The starting design was a helical minibinder of 76 residues, modelled with its third helix lying across an SRPBCC domain-containing protein from a Sphingobacteriales bacterium.

Target sequence: MDAQAYTTAVFSKTIAINAPAKLVWAALTEPHLMKQWMSPDNPLEIITDWTIDRPIFMRGSHYDMPFENYGMVLQCQPNVLLSYTHLSSVSNLADVAESYSILSFALAEEEGETMLTFNIRNFPTDAIYRHLAFYWNVTLEVLKRVVEGAVQL

Starting binder: MLERIIEFLLSEGFDLKEIVRILVEVGGQELLQALKVIQYIAENGEFDEDFEEEAEEYLEDVFEDVVEIVEKKKKK

The two are predicted to dock like this:
């Protein structure tokens, strides 16, 4: 009765952010900025040195229930491309490659504006696909607002 | 619609800790993150009508899954 694996599905969204790529990059990679849009109003600790083939961990809680997201940094090209993997501690999935979703952020700057293309692929279950796709569809708009709000202030 | 999910679970006799565990069974940490971002946007306003429709459809699907899990717990 398990959810169907969604290994071929891809979530993709492109948004325009009225800010230079350098500022968008900072929001994507500096933990104190990442907290502001990834988990507003809730604790989130991001632990990484952004070294390719080394870990990225995210720790937090939801209503006093702790969670940890595991990942591996796949690409980190400043102001251009960021990619890492994701598996939640509460997924009940084996810690194998098939259980990890792959996130990618591609930035292209033109005339002070950044086009951000975000993708998720390799969804291990239908449930993870549905919830991650919805979360990121909305969260990219929160990211845009946070980055653009920082430019104004 | 998020309130409807919470009210349903409360009416079934679950306390808040149990509600969180049920939501994790439905969709893991990913579901909890999605619910929190919906709440954040609702409280901070200024998102368009298309988002409200997408969130409502998403929450209806979540509610169906919540009801299904609760029914499984009661039958066993």
């Amino acid at each position: 009765m398990d959810a169907q694996a969604y290994t071929t599905a891809v979530f993709s969204k492109t948004i325009a952010i009225n800010a230079p790529a350098k500022l968008v990059w900072a929001a994507l990679t500096e933990p104190h900025l990442m907290k502001q849009w990834m988990s507003p109003d809730n604790p989130l600790e991001i632990i990484t040195d952004w070294t390719i083939d080394r870990p990225i961990f995210m720790r937090g809680s939801h209503y006093d229930m702790p969670f940890e997201n595991y990942g591996m940094v796949l690409q980190c090209q400043p102001n251009v491309l960021l990619s890492y993997t994701h598996l939640s501690s509460v997924s009940n999935l084996a810690d194998v490659a098939e259980s990890y979703s792959i996130l990618s952020f591609a930035l292209a700057e033109e005339e002070g504006e950044t086009m951000l293309t975000f993708n998720i692929r390799n969804f291990p279950t239908d449930a993870i696909y549905r919830h991650l796709a919805f979360y990121w569809n909305v969260t990219l708009e929160v990211l845009k607002r946070v980055v653009e709000g920082a430019v104004q202030l | 619609m998020l309130e409807r999910i919470i009210e349903f679970l409360l009416s079934e006799g679950f306390d808040l800790k149990e509600i969180v565990r049920i939501l994790v069974e439905v969709g893991g940490q990913e579901l909890l993150q999605a619910l929190k971002v919906i709440q954040y946007i609702a409280e901070n306003g200024e998102f368009d009508e298309d988002f409200e429709e997408e969130a409502e459809e998403y929450l209806e699907d979540v509610f169906e899954d919540v009801v299904e899990i609760v029914e499984k717990k009661k039958k066993k």

All structures and binding changes here were computed rather than measured, with each change reflecting how a prediction model rated the variant's interface.

On binder helix 3, E30 hydrogen-bonded to target H86, L31 rested against target H131, and A34, V37 and I38 covered the target's F134, Y135 and V138. Helix 2 met target Y63 and M65, while helix 4 added nonpolar contacts and a salt bridge from D65 to target R130. Throughout, residues belong to the binder unless marked as the target's.

The first design changed E to K at position 30, L to V at position 31 and V to A at position 26. Computed binding went down sharply, and the model could not place the binder with confidence. Lysine reversed the charge facing target H86, and valine shortened the side chain against target H131, so either could have unsettled the fit.

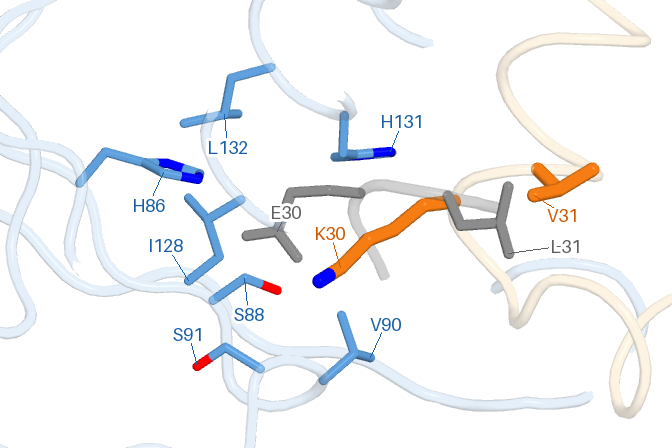
E30K and L31V near target H86, H131 and L132, with old side chains in gray, new ones in orange and target residues in blue. Dashes in these pictures mark polar contacts in a single prediction; the text follows the consensus of the predictions, so the two can differ.

With V to F at position 20, L to D at position 31 and F to E at position 47, the next design was expected to be a much weaker binder than the start. No reliable arrangement emerged. Phenylalanine may have crowded target Y63 and M65, where valine had fitted, and aspartate put a charge where leucine had offered target H131 a nonpolar surface.

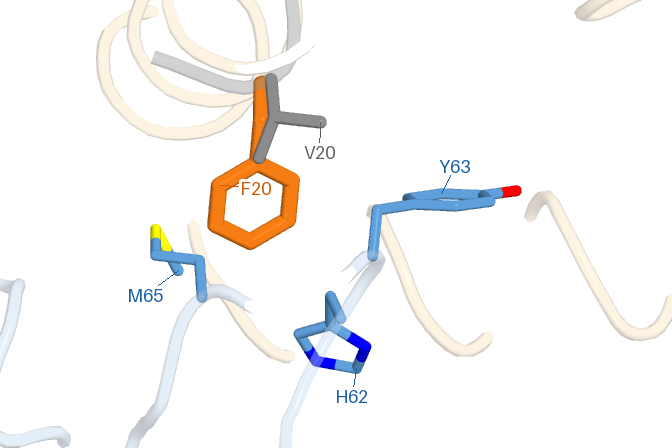
V20F beside target H62, Y63 and M65, with the variant laid onto the earlier design's pose.

Changing L to M at position 31, Q to N at position 39 and E to R at position 54 left computed binding about level. Methionine, flexible and nonpolar, kept leucine's contact with target H131. Arginine gave up the hydrogen bond to target N137, suggesting that bond was dispensable, and N39 lost only a glancing contact with target Y63. The start remained the current lead.

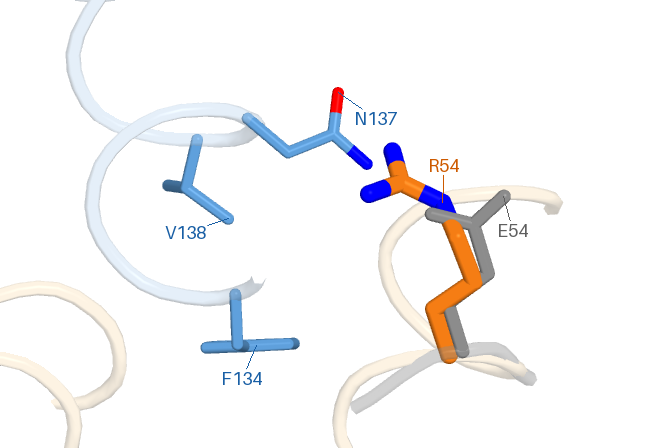
E54R beside target F134, N137 and V138.

Next came Q to I at position 29, E to M at position 30 and E to A at position 46, and computed binding went down. I29 added a contact with target M65, and M30 settled against target I128, H131 and L132. However, the hydrogen bonds from E30 to target H86 and from position 46 to target R145 disappeared. The extra packing apparently did not make up for them.

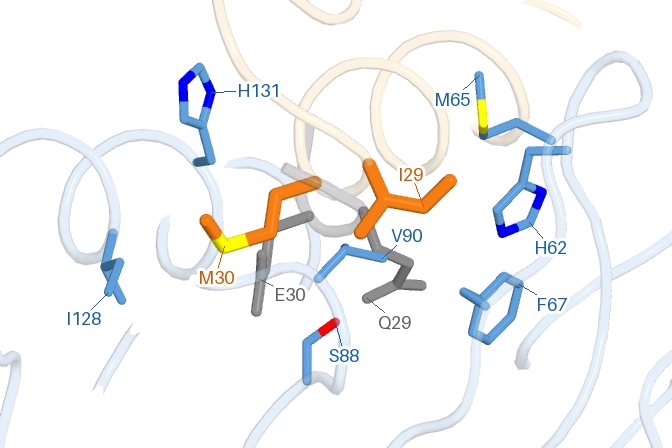
Q29I and E30M among target H62, M65, F67, I128 and H131.

A design changing L to F at position 31, Q to F at position 33 and D to N at position 65 was expected to be a far weaker binder. Its placement was uncertain. The two new rings may have been too bulky beside target H131 and Y135, and neutral asparagine could not keep the salt bridge to target R130.

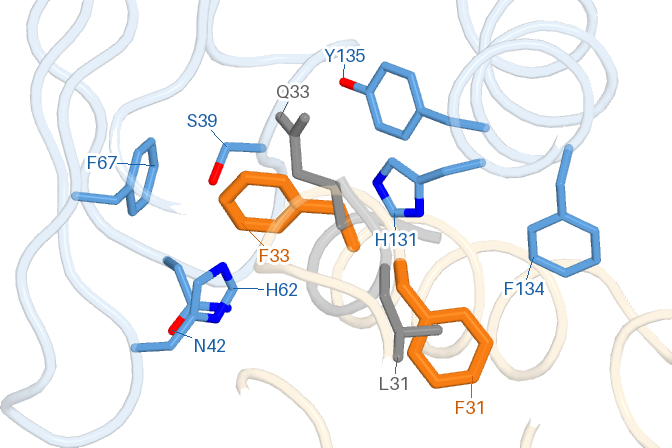
Q33F and L31F near target H62, H131, F134 and Y135.

After Q to E at position 29, V to L at position 37 and F to M at position 47, computed binding was essentially unchanged. E29 hydrogen-bonded to target H62 and the longer L37 reached target T139, but I41 lost target V142 and E46 lost its backbone hydrogen bond with target R145. Gains and losses may have cancelled, and none of the mutations was kept.

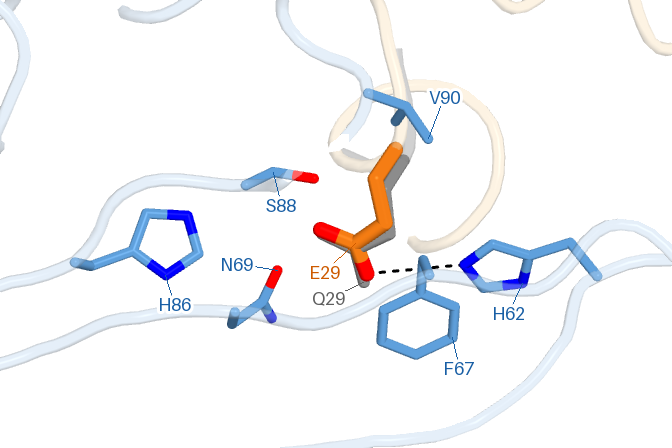
Q29E beside target H62, F67, N69 and S88.

Another design combined I to F at position 6, L to R at position 16 and A to S at position 34. Computed binding went up. Two positions that had made no lasting contact joined the interface, with F6 against target Y63 and R16 in a salt bridge with target D64. Serine kept alanine's contact with target F134 while its small hydroxyl reached the backbone of target H131. Any of these could have helped, and all three were carried forward in the current lead.

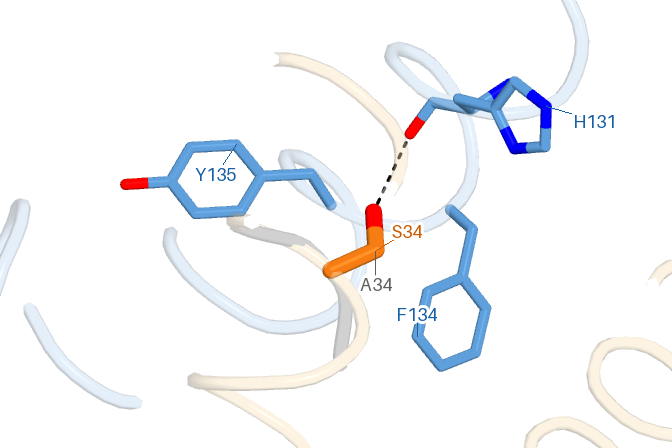
A34S beside target H131, F134 and Y135.

On that background, Q to E at position 29, Q to E at position 39 and I to L at position 41 made little difference to computed binding. E29 formed hydrogen bonds to target N69 and S88, and E39 formed one to target Y63. L41, though, only grazed target V138, where isoleucine had sat firmly, which may have offset the new bonds. The current lead stayed.

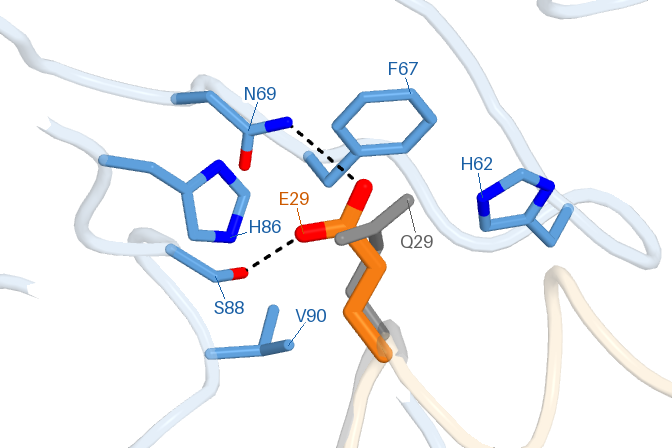
Q29E among target H62, F67, N69, S88 and V90.

The mutations F to V at position 6, V to I at position 20 and E to L at position 30 sent computed binding steeply down. I20 kept valine's partners, but V6 no longer reached target Y63. L30 lay against target H131 and L132 with no way to hydrogen-bond to target H86, and S34 lost its bond to the target backbone as well. These losses plausibly added up.

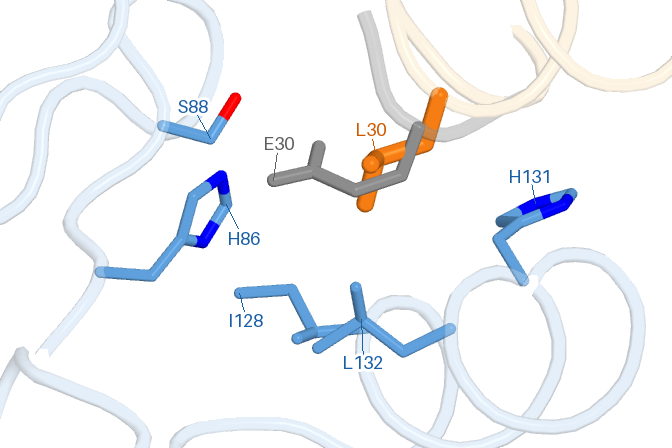
E30L near target H86, H131 and L132.

With E to D at position 30, S to A at position 34 and V to A at position 37, the design was expected to be a weaker binder. Aspartate kept the charge but lost the hydrogen bond to target H86, which suggests that glutamate's extra length mattered. A34 gave up the bond to the backbone of target H131, while A37 still touched target Y135 and V138.

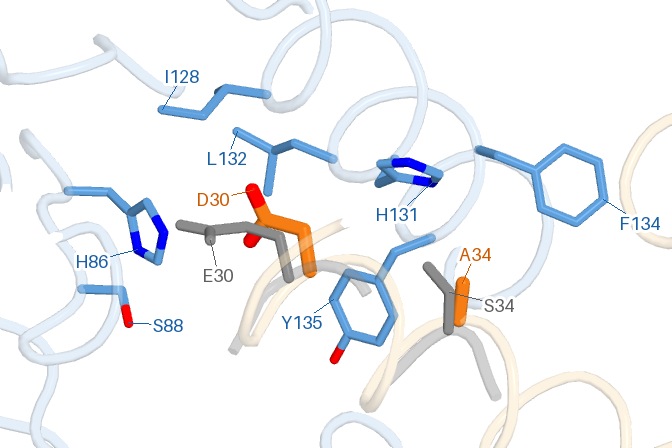
E30D and S34A near target H86, H131, L132, F134 and Y135.

Then came V to L at position 24, L to Y at position 31 and E to Q at position 54. Computed binding fell a long way, with no trustworthy structure to inspect. Larger side chains may have fitted poorly where V24 had met target M65 and V90 and where L31 had met target H131.

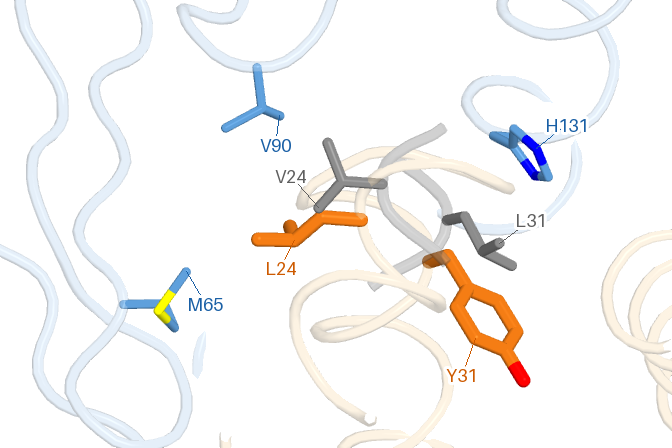
V24L and L31Y beside target M65, V90 and H131.

Swapping E to Q at position 30, L to Q at position 31 and F to P at position 47 gave a design expected to be a much weaker binder. Q30 bonded with target H131 in place of target H86, and polar Q31 only brushed the histidine that leucine had covered. Elsewhere, F6 lost target Y63 and Y58 lost its hydrogen bond to target H131, so the disturbance seemed to spread beyond the mutated sites.

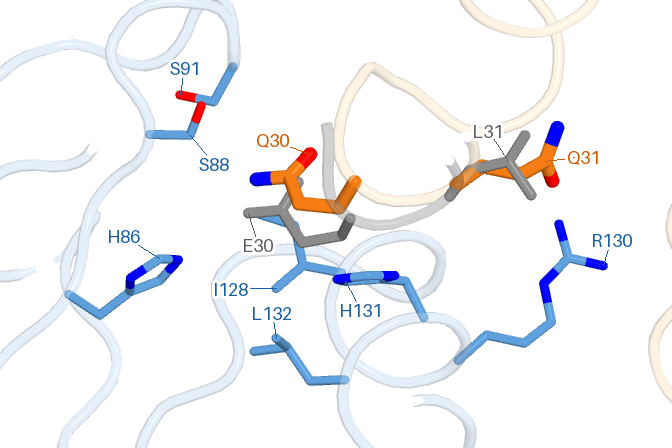
E30Q and L31Q near target H86, R130, H131 and L132.

When the mutations were L to R at position 31, K to I at position 36 and E to T at position 54, computed binding dropped heavily. The model found no convincing way to seat the binder. Possible causes include a positive charge beside target H131 and the loss of the long lysine that had lain along target H62 and Y63.

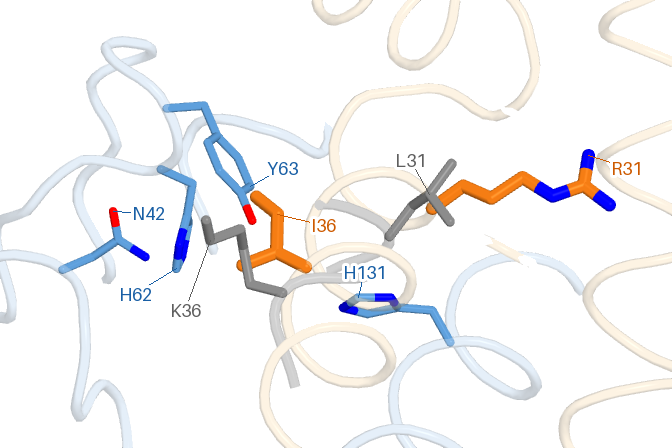
K36I and L31R near target N42, H62, Y63 and H131.

A design with R to Y at position 16, G to K at position 27 and Y to I at position 40 was expected to be a far weaker binder. Its position on the target was unresolved. It lacked both the charge that had paired with target D64 and the ring that had covered target P40 and D41. Replacing a loop glycine may also have strained the turn into helix 3.

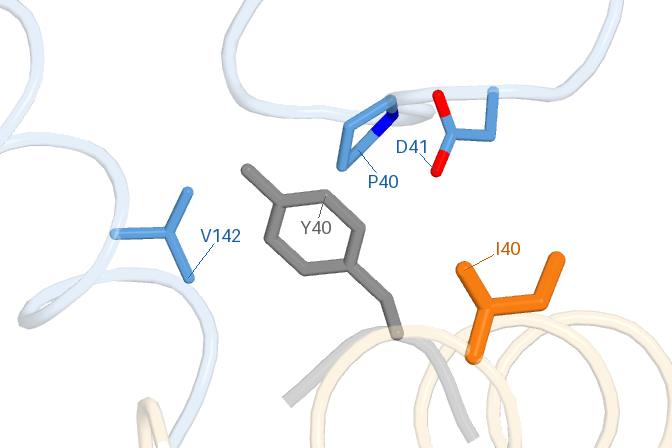
Y40I beside target P40, D41 and V142, with the variant laid onto the earlier design's pose.

Changing L to M at position 2, Q to I at position 33 and S to L at position 34 took computed binding far below that of the current lead. M2 stayed off the interface, and I33 kept glutamine's partners. L34 spread across target F134, Y135 and V138 but lacked serine's bond to the backbone of target H131. Nearby, E30 lost its bond to target H86 and L31 came away from target H131, as though the bulkier leucine had propped this end of the helix off the surface.

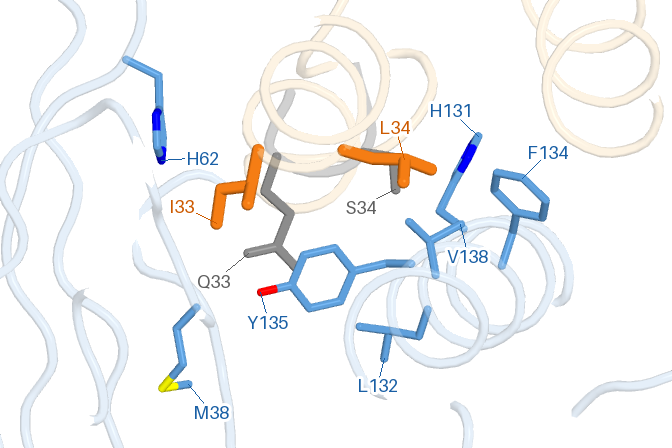
S34L and Q33I among target H62, H131, F134, Y135 and V138.

Following Q to E at position 29, F to L at position 51 and E to L at position 54, computed binding rose. E29 hydrogen-bonded to target H62, N69 and S88. L51 kept target V138 and added target E141, while L54 traded a hydrogen bond for packing against target F134 and N137. E29 had appeared twice before without a net gain, so the leucines or the combination may have mattered more. This design became the current lead.

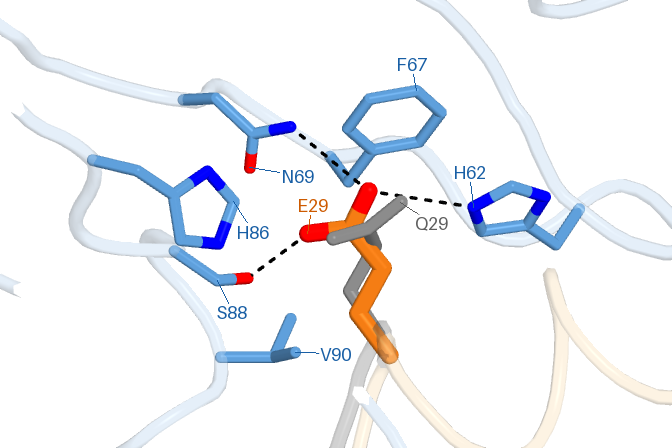
Q29E beside target H62, F67, N69 and S88.

With L to V at position 2, E to P at position 46 and E to D at position 57, the next design was expected to be a stronger binder. P46 made a backbone hydrogen bond with target R145, which E46 had only skimmed in the current lead. Proline's rigid ring may have held the loop in a suitable shape. Positions 2 and 57 had no lasting contact with the target before or after, so the contacts cannot say whether they contributed. All three mutations were kept.

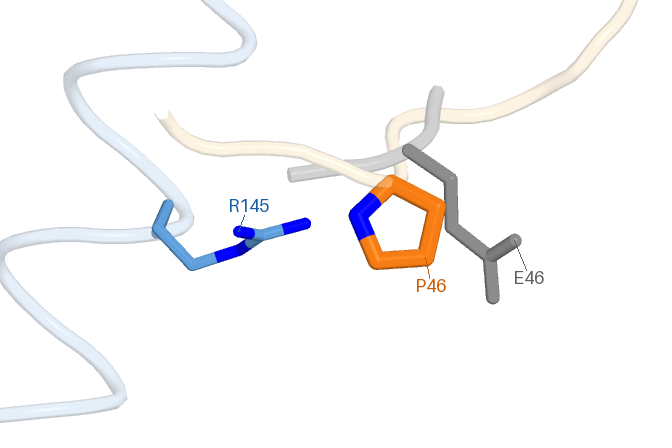
E46P beside target R145.

Combining E to N at position 30, S to F at position 34 and D to W at position 65 brought computed binding down sharply, and the binder could not be placed reliably. Asparagine may have been too short to reach target H86, and phenylalanine too large for the space serine had filled beside target H131 and F134. Tryptophan also had no charge to pair with target R130. The current lead stayed.

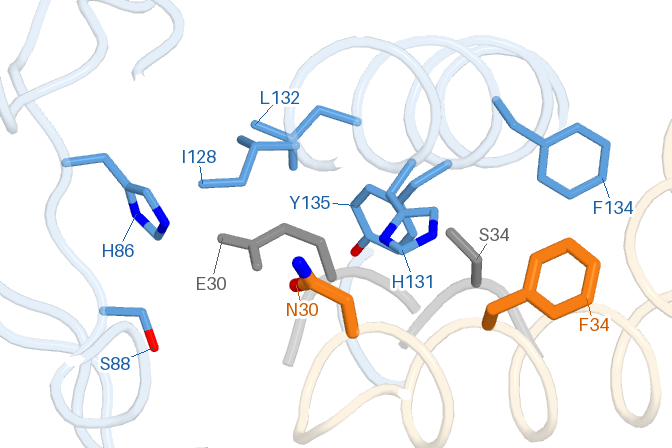
E30N and S34F near target H86, H131, L132, F134 and Y135.

The best design overall was the one that introduced P46. It differed from the start by V2, F6, R16, E29, S34, P46, L51, L54 and D57, and it was expected to be a far stronger binder, with a confidently predicted interface.

Final binder: MVERIFEFLLSEGFDRKEIVRILVEVGGEELLQSLKVIQYIAENGPFDEDLEELAEDYLEDVFEDVVEIVEKKKKK

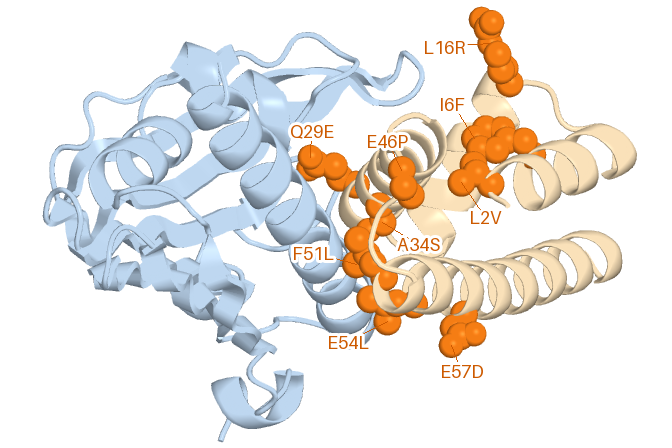
The whole final complex, with the target in pale blue, the binder in pale orange and the side chains that differ from the start as orange spheres.

Taken together, the predictions favor a binder that holds helix 3 close against the target helix carrying H131, F134, Y135 and V138. Because mutations always came in groups, each preference is an inference. Position 30 appears to need glutamate, the only residue tried there that hydrogen-bonded to target H86. Position 31 suits a medium-sized nonpolar side chain, leucine or methionine, against target H131. Position 34 should stay small, with serine adding a bond to the target backbone, and V37, I38 and I41 supply nonpolar cover further along the helix.

Around that core, the predictions favor an aromatic ring at position 6 against target Y63, compact valines at positions 20 and 24 by target M65, and hydrogen-bonding E29 and K36 around target H62. They also favor keeping Y40 against target P40, leucines at positions 51 and 54 along the target helix, proline at position 46 near target R145 and an acid at position 65 facing target R130. The changes to avoid are replacing E30, putting a charged, polar or aromatic side chain at position 31, and adding bulk at position 34. Every design that did any of these was expected to be a weaker binder.